# An antibody Fv against a TfoX N-terminal domain

## The starting interface

We start with an antibody Fv that sits with its third heavy-chain loop, CDR-H3, along a strand of its target, a bacterial TfoX N-terminal domain-containing protein. Every structure and outcome here is a computed prediction, untested by experiment.

The target sequence: MSTRPETIEFLMDQLGRAPIFRTKAMFGEYALYRDEKVIAFICDDELLIKPTPEGRAWLEGFGPVEESEAYPGSKMYYLIGGDRWEDRDWLEELTRVTADALPAPKPKKPRAPKR

The starting design: VH: EVQLVESGGGLVQPGGSLRLSCAASGFTASLKFANWVRQAPGKGLEWVGEIIAFMPDDTTHYAESVKGRFTISRDDSKNSLYLQMNSLKTEDTAVYYCARRGRPKIIAGRRDRPIDPWGQGTTVTVSS VL: DIVMTQTPLSLSVTPGQPASISCKSSQSLLNENGHTFLNWVLQKPGQSPQRLIYEASNRYSGVPDRFSGSGSGTDFTLKISRVEAEDVGVYYCMQSLDGLTFGQGTKLEIK

Modelled complex:
């Protein structure tokens, strides 16, 4: 089962939208951006936060960290339970800690003509 | 629980073509991470190929014995996986299965099951 | 490609006795996330394959506890503590790290 649009609508209502947050659809799943950094994927209606040492340390303060691959062979992402989605302040802080720990996005180069 | 159903098998001459289908049922039945596996009469299980459908394009890989002849594709609108088999040879005679590999997870310290139940398969016979 | 090698290829067991099947992979099945991509599959006569064990040692639901898996890295073992008549069939180890590659199979028969 892919991610339902209702799931994305709910999540974005909790977090807020542009310019801080946006999503990008990808084959019925989504990438979540904060400040133009990819910080999470939403796969099968589940929120998968990009792993960072800072994010893991923060999450460990709230219990065991649950994990999932985003696709076969990927690294483990932090699996965030649906009950946490209703805590707006908690979610925002997790996304901030994660975004702050990730490198700034590289400027996009103009797309070269295909050869 | 996910149920996988293969179809489209039959009798075909060498050099011919067939298209196999795999349909998934159940609420979690995404065929984004799927495989084709075959079993020749009296032989063991043999991997045929895989599809990994994650942004932005589908990635496919094939066993050397079928490269250039077989193509895996899928149709999201029908939740279906396909195996297009061209230039068939007698050694392609087999029962063909689809198999889905799930995402490995750690939930409450326990690992999740990564492979769904196998289907019944569909039989392909390549003979003159 | 990851090559899977099973021994023995055939096994004849008196009911109630233990059985053991070895599987070796040409490369480690442990990924950087700590998952071991080794599976065991049983194909009973006239049936499609059925799942037994995932991640080297975990039984699927409905698999009797007389089946146990062990091993790590490249060397794996499936044990049946007391073989029953319903256990006859061909056992395959299968890696799921890169595609799905199978051992040759071990045919289990009752003496």
């Amino acid at each position: 089962m892919s991610t339902r649009p209702e799931t994305i609508e709910f999540l974005m209502d909790q977090l807020g939208r542009a310019p801080i947050f946006r999503t990008k659809a990808m084959f019925g799943e989504y990438a979540l951006y904060r400040d133009e950094k990819v910080i999470a994927f939403i796969c099968d209606d589940e929120l998968l936060i990009k792993p960072t040492p800072e994010g893991r340390a923060w999450l460990e303060g709230f219990g065991p960290v649950e994990e999932s691959e985003a696709y076969p062979g990927s690294k483990m992402y932090y699996l965030i339970g649906g009950d946490r989605w209703e805590d707006r302040d908690w979610l925002e802080e997790l996304t901030r800690v994660t975004a702050d720990a990730l490198p700034a996005p590289k400027p996009k180069k103009p797309r070269a003509p295909k050869r | 629980e996910v149920q996988l159903v293969e179809s489209g098998g039959g009798l075909v001459q060498p050099g011919g073509s067939l298209r196999l289908s795999c349909a998934a049922s159940g609420f979690t039945a995404s065929l984004k991470f799927a495989n084709w596996v075959r079993q020749a009469p009296g032989k063991g299980l043999e991997w045929v190929g895989e599809i990994i459908a994650f942004m932005p394009d589908d990635t496919t890989h094939y066993a050397e014995s079928v490269k250039g002849r077989f193509t895996i594709s899928r149709d999201d609108s029908k939740n279906s996986l396909y195996l297009q088999m061209n230039s068939l040879k007698t050694e392609d005679t087999a029962v063909y299965y689809c198999a889905r590999r799930g995402r490995p997870k750690i939930i409450a310290g326990r690992r999740d099951r990564p492979i769904d139940p196998w289907g019944q398969g569909t039989t392909v016979t390549v003979s003159s | 490609d990851i090559v899977m090698t099973q021994t023995p290829l055939s096994l004849s067991v008196t009911p109630g006795q233990p059985a053991s099947i070895s599987c070796k992979s040409s490369q480690s099945l442990l990924n950087e996330n700590g998952h071991t991509f080794l599976n065991w599959v049983l194909q009973k006569p006239g049936q499609s394959p059925q799942r037994l064990i995932y991640e080297a040692s975990n039984r699927y639901s409905g698999v009797p506890d007389r089946f146990s898996g062990s091993g790590s890295g490249t060397d794996f073992t499936l044990k049946i503590s007391r073989v029953e008549a319903e256990d006859v069939g061909v056992y395959y180890c299968m890696q799921s790290l890169d595609g799905l590659t199978f051992g040759q199979g071990t045919k289990l028969e009752i003496k």

Binder residues are marked HC or LC for the heavy or light chain, and unmarked residues belong to the target. Numbering is sequential along each chain.

In CDR-H3, HC Pro104 and HC Ile106 pair their backbones with those of Glu69 and Glu67. HC Arg103 forms salt bridges with Glu29 and Asp44, and HC Lys105 with Glu46. Nearby, HC Phe33 and HC Phe54 cover a hydrophobic patch of Phe41, Ala70, Tyr71 and Pro72, while LC Asn33 and LC His35 meet the loop around Met76.

## The acidic surface and its neighbours

Trial 1 puts aspartate in place of HC Ser30, glycine in place of HC Arg101, proline in place of HC Arg103 and tyrosine in place of LC Asn33. The variant is predicted to bind more weakly than the start, our running best. Its position on the target is uncertain, so we reason from what it gives up. HC Arg101 rests on Pro72, HC Arg103 pairs with acidic side chains, and neither replacement has arginine's reach or charge. That is a plausible cause, although the edits cannot be separated.

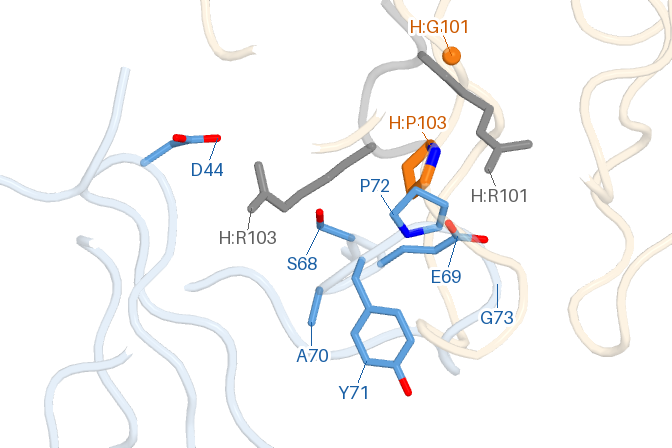
Proline in place of HC Arg103 and glycine in place of HC Arg101, overlaid on the earlier pose near Asp44, Glu69 and Pro72, with old side chains gray, new ones orange and target residues blue. Each close-up shows one of several predicted models, with close polar atoms joined by dashes; the description keeps to bonds found in a majority of the models.

Trial 2 has methionine in place of HC Phe27, valine in place of both HC Thr28 and HC Lys105, and aspartate in place of LC His35. Together these are expected to hurt. No reliable complex emerges, but valine cannot keep the lysine's salt bridge to Glu46, and aspartate seems a poor substitute for a ring lying against Met76.

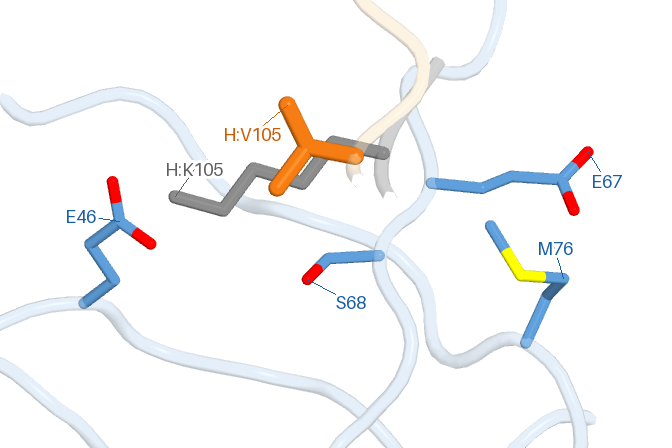
Valine in place of HC Lys105, near Glu46 and Ser68.

Trial 3 combines tryptophan in place of HC Phe27, histidine in place of HC Phe54, lysine in place of HC Arg101 and asparagine in place of LC Phe37. Predicted binding is weaker, and the new contacts are unclear. HC Phe27 and LC Phe37 only graze the target, so suspicion falls more on the other edits, which may disturb packing against Phe41, Tyr71 and Pro72.

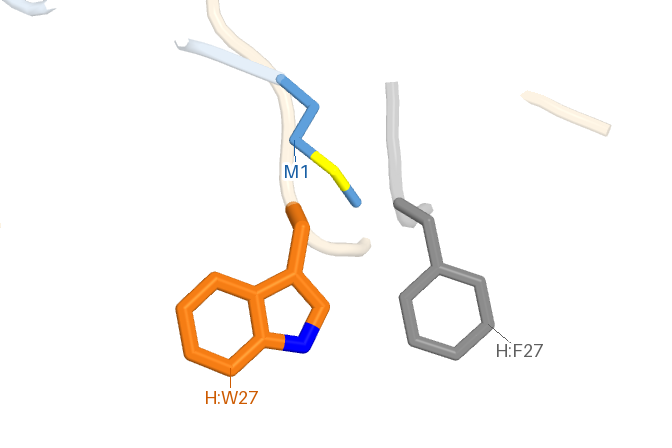
Tryptophan in place of HC Phe27, overlaid on the earlier pose beside Met1.

In trial 4, asparagine in place of HC Arg103 and methionine in place of HC Ile107 are expected to hurt. The variant cannot be placed with confidence. Asparagine is short and neutral, so it cannot form the salt bridges to Glu29 and Asp44, and flexible methionine may fit Glu66 and Leu79 less well than isoleucine.

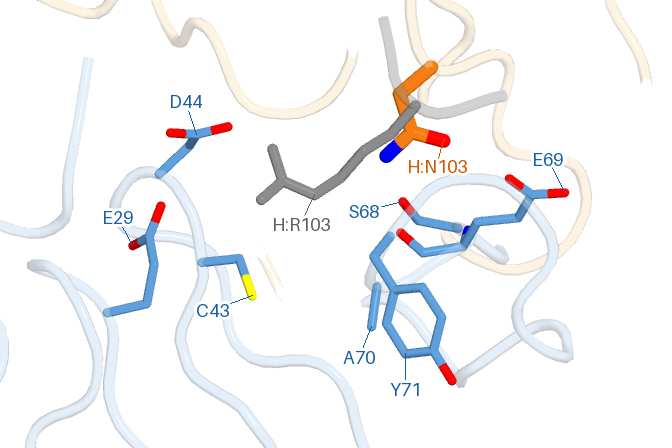
Asparagine in place of HC Arg103, overlaid on the earlier pose near Glu29, Asp44 and Ala70.

Trial 5, with methionine in place of HC Phe27 and tyrosine in place of HC Lys105, is predicted to bind more weakly. Its geometry is unresolved. Like trial 2, it removes the charge facing Glu46, but both variants also carry HC Met27, so the lysine's importance remains an inference.

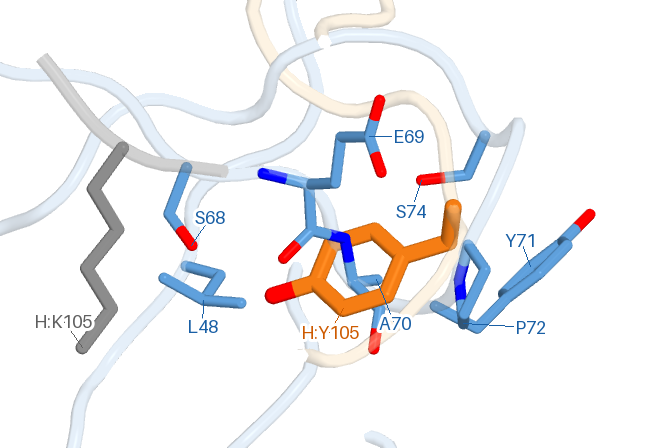
Tyrosine in place of HC Lys105, overlaid on the earlier pose near Leu48, Ser68 and Tyr71.

## The aromatic patch and the strand edge

Trial 6 brings methionine in place of both HC Thr28 and HC Phe54. The pair is expected to weaken binding, and gives no dependable structure. HC Thr28 bonds to Met1 through its backbone, which methionine could also do. HC Phe54 lies against Phe41, Ala70 and Tyr71, where a flat ring may fit better than a flexible chain.

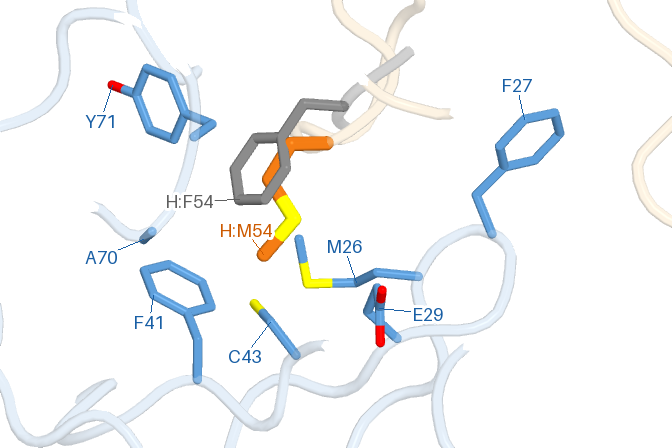
Methionine in place of HC Phe54, among Phe41, Ala70 and Tyr71.

For trial 7 we have asparagine in place of HC Ser30, aspartate in place of HC Arg101, leucine in place of HC Pro104 and tyrosine in place of LC Asn33. The prediction is weaker binding, with no settled arrangement. Aspartate replaces the arginine on Pro72 and may be repelled by this acidic surface, while tyrosine could crowd the loop where LC Asn33 bonds to the Ser74 backbone. No single edit can be blamed.

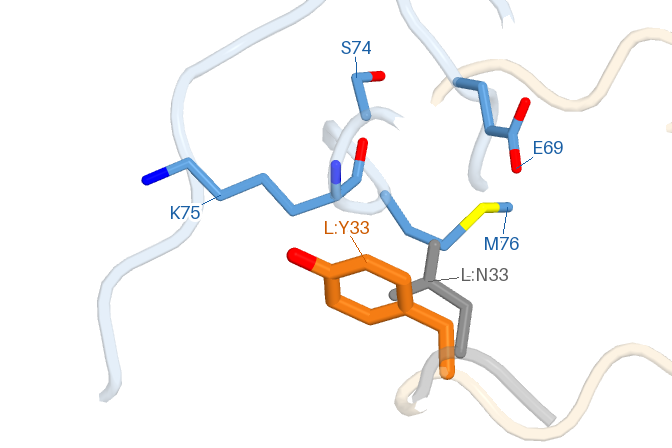
Tyrosine in place of LC Asn33, overlaid on the earlier pose beside Ser74, Lys75 and Met76.

Serine in place of HC Thr28 and threonine in place of HC Ile107 make up trial 8, which is expected to hurt. We cannot trust its modelled contacts, but HC Ile107 originally leans on Glu66 and Leu79, and a smaller, polar threonine would probably cover that surface less well.

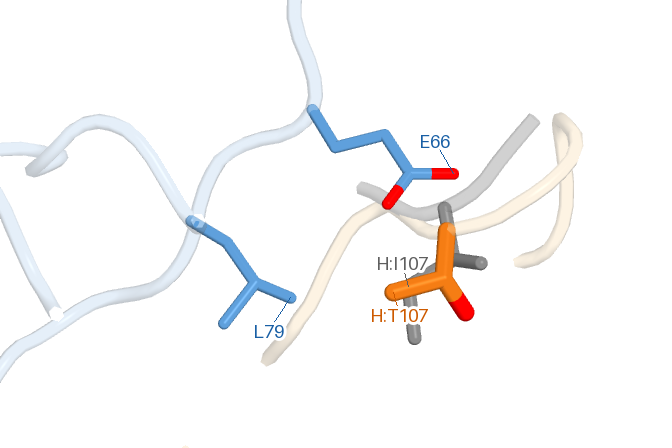
Threonine in place of HC Ile107, beside Glu66 and Leu79.

Trial 9 introduces tryptophan in place of HC Ile52 and phenylalanine in place of HC Ala108. It is predicted to bind more weakly. Beforehand, HC Ile52 just brushes Pro72, and HC Ala108 bonds to Glu66 through its backbone. The large rings may lack room, though without a clear structure the contacts do not explain the result.

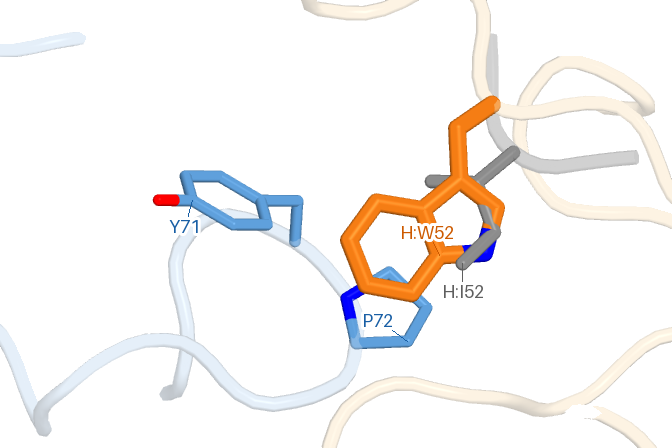
Tryptophan in place of HC Ile52, near Tyr71 and Pro72.

With tyrosine in place of HC Ser30 and arginine in place of HC Phe54, trial 10 loses predicted affinity. Its placement is doubtful. The serine hardly reaches Met1, whereas the phenylalanine sits among Phe41, Ala70 and Tyr71, where burying a charge would probably be costly. The start is still the running best.

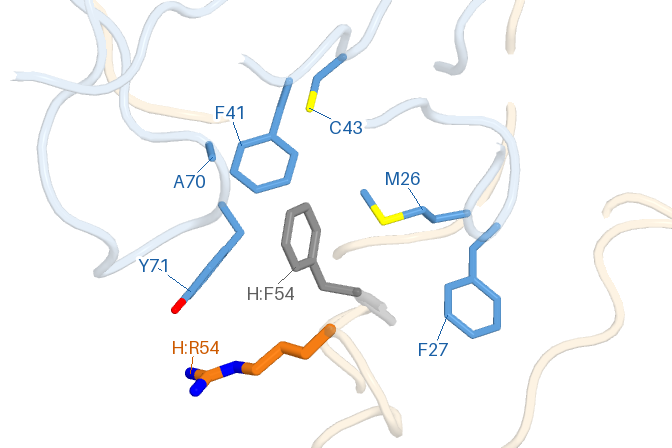
Arginine in place of HC Phe54, near Phe41, Ala70 and Tyr71.

## The N-terminus and the heavy-chain loops

Trial 11 puts glycine in place of HC Thr28 and glutamate in place of HC Asp58. This variant is predicted to bind far more tightly. The backbone bond to Met1 fades to a glancing contact, but the glutamate lies against the target's Phe27, where aspartate has no steady partner. HC Ala53 also gains contact with Phe27, HC Ile52 with Pro72 and HC Met55 with Ala25. Glutamate's length and glycine's flexibility may let CDR-H2 settle closer, though neither is tested alone. Both carry forward in the new running best.

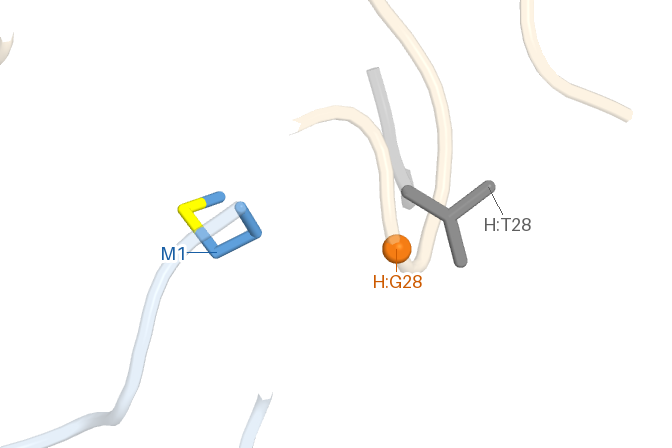
Glycine in place of HC Thr28, beside Met1.

Trial 12 adds isoleucine in place of HC Phe33, leucine in place of HC Phe54, tyrosine in place of HC Asp57 and histidine in place of HC Ile106. These are expected to hurt badly, and leave no credible complex. Both rings that meet Tyr71 are gone, and a polar side chain replaces the one lying on Glu67 and Met76. Hydrophobicity alone may not satisfy the aromatic patch.

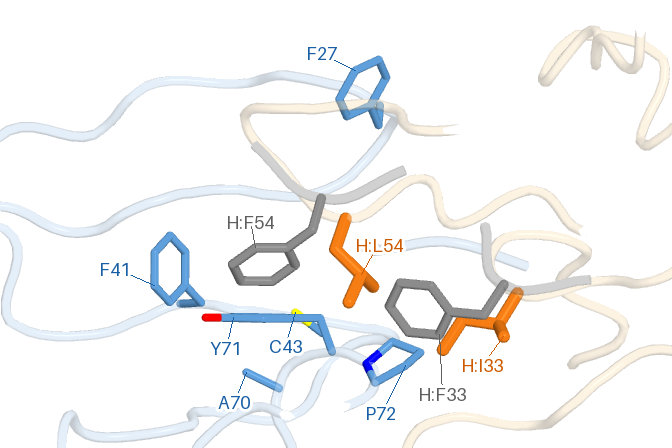
Leucine in place of HC Phe54 and isoleucine in place of HC Phe33, overlaid on the earlier pose near Phe41, Tyr71 and Pro72.

Trial 13 takes methionine in place of HC Ser30, phenylalanine in place of HC Arg103, leucine in place of HC Ile106 and histidine in place of HC Ile107. Predicted binding is much weaker, and the orientation uncertain. In the running best, HC Ser30 hydrogen-bonds to Asp44, and HC Arg103 forms salt bridges with Asp44 and Glu46. Nonpolar replacements would leave those acids without these partners, while changing both isoleucines may loosen packing along the strand.

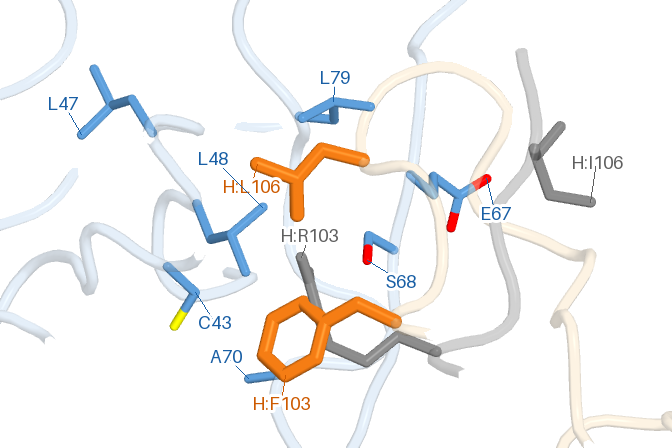
Phenylalanine in place of HC Arg103 and leucine in place of HC Ile106, overlaid on the earlier pose near Cys43, Glu67 and Ala70.

In trial 14 we see isoleucine in place of both HC Ala29 and HC Met55, leucine in place of HC Pro104 and histidine in place of HC Ala108. The set is expected to help, and becomes the running best. HC Ile29 turns a faint contact with Met1 into a backbone hydrogen bond. HC Ile55 keeps Met26 and Tyr30 but trades Lys24, Ala25 and Ala31 for Glu29 and Phe41, so its branched shape may suit the edge of the aromatic patch.

HC Leu104 keeps the pairing with Glu69 and adds a hydrogen bond to it, plausibly because leucine has the backbone NH that proline lacks. HC His108 bonds to Glu66 through its side chain, where alanine uses its backbone. Elsewhere, CDR-L1 gains bonds to the Gly73 backbone, while LC Asn33 loses its bond to Ser74 and HC Ile52 leaves Pro72.

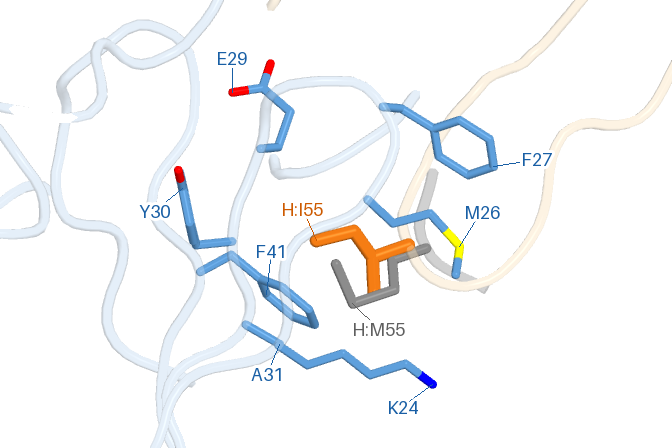
Isoleucine in place of HC Met55, among Met26, Glu29, Tyr30 and Phe41.

## The light-chain rim and CDR-H3

Trial 15 has methionine in place of HC Asp57, tyrosine in place of HC Arg113, serine in place of LC Asn33 and leucine in place of LC Phe37. Predicted binding is about the same, so the running best stands. Both HC positions are peripheral before and after. The serine bonds to Glu67 instead of Gly73, the leucine loses touch with Gly73, and HC His108 releases Glu66. New packing of HC Ile52 on Tyr71 and HC Phe54 on Cys43 may offset the losses.

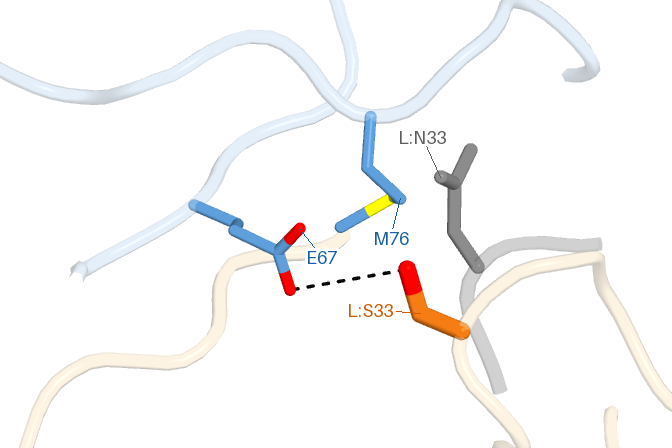
Serine in place of LC Asn33 near Glu67 and Met76, with the old binder overlaid on the new pose.

Trial 16 uses leucine in place of both HC Glu58 and HC Ile106, tryptophan in place of HC Arg103 and arginine in place of HC Leu104. It is predicted to bind far more weakly, with no well-defined fit. Tryptophan cannot keep the salt bridge to Asp44, and the other edits change side chains resting on the target's Phe27, Glu69 and Met76. Any of these could contribute.

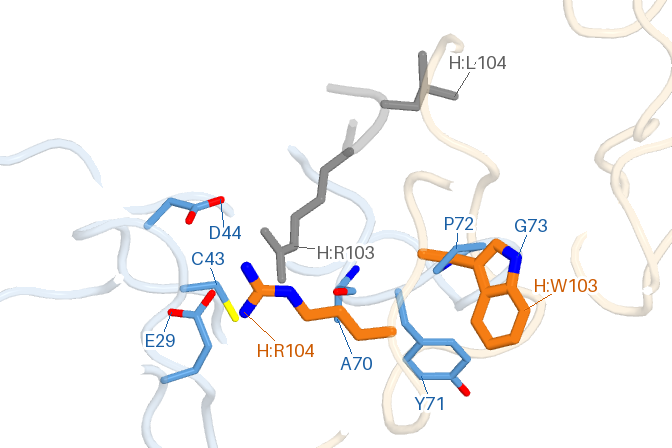
Tryptophan in place of HC Arg103 and arginine in place of HC Leu104, overlaid on the earlier pose near Asp44, Ala70 and Tyr71.

Trial 17 restores alanine in place of both HC Ile29 and HC His108. Expected binding is essentially unchanged, and the running best is kept. The hydrogen bonds to Met1 and Glu66 disappear at little apparent cost, suggesting that the gain in trial 14 comes mainly from HC Ile55, HC Leu104 or both.

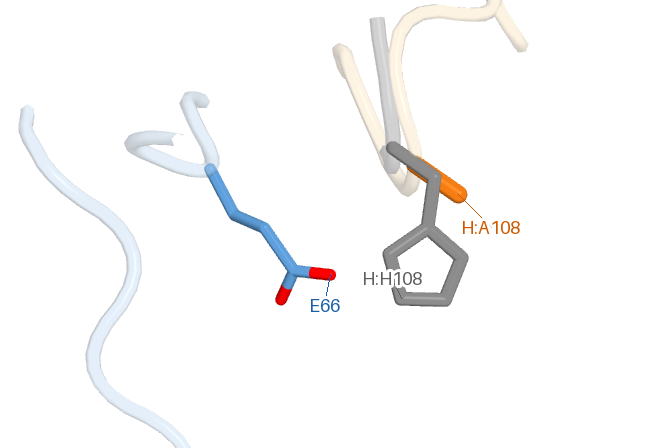
Alanine in place of HC His108, beside Glu66.

## The whole interface

The best design overall comes from trial 14 and is predicted to bind far more tightly than the start, with a confidently modelled interface. It carries HC Gly28, HC Ile29, HC Ile55, HC Glu58, HC Leu104 and HC His108.

Its sequence: VH: EVQLVESGGGLVQPGGSLRLSCAASGFGISLKFANWVRQAPGKGLEWVGEIIAFIPDETTHYAESVKGRFTISRDDSKNSLYLQMNSLKTEDTAVYYCARRGRLKIIHGRRDRPIDPWGQGTTVTVSS VL: DIVMTQTPLSLSVTPGQPASISCKSSQSLLNENGHTFLNWVLQKPGQSPQRLIYEASNRYSGVPDRFSGSGSGTDFTLKISRVEAEDVGVYYCMQSLDGLTFGQGTKLEIK

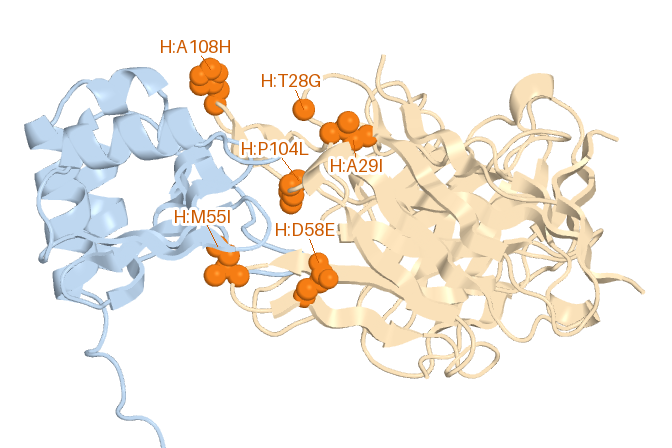
The whole final complex, with the target pale blue, the binder pale orange and side chains that differ from the start as orange spheres.

So what does this target want? The predictions favor a CDR-H3 backbone paired with Glu67 and Glu69, carrying aliphatic side chains such as HC Leu104, HC Ile106 and HC Ile107. They favor positive charge at HC Arg101, HC Arg103 and HC Lys105, facing Glu69, Asp44 and Glu46, and aromatic rings at HC Phe33 and HC Phe54 around Tyr71. They also favor a CDR-H2 close to the target's Met26 and Phe27, with branched HC Ile55 and long HC Glu58, the latter arriving together with HC Gly28.

Rim positions such as HC 29, HC 108 and LC 33 appear more tolerant. Because the edits come in groups, each preference is an inference, but the predictions consistently go against variants that remove those CDR-H3 positive charges, replace the ring of HC Phe54 or alter the isoleucines along the strand.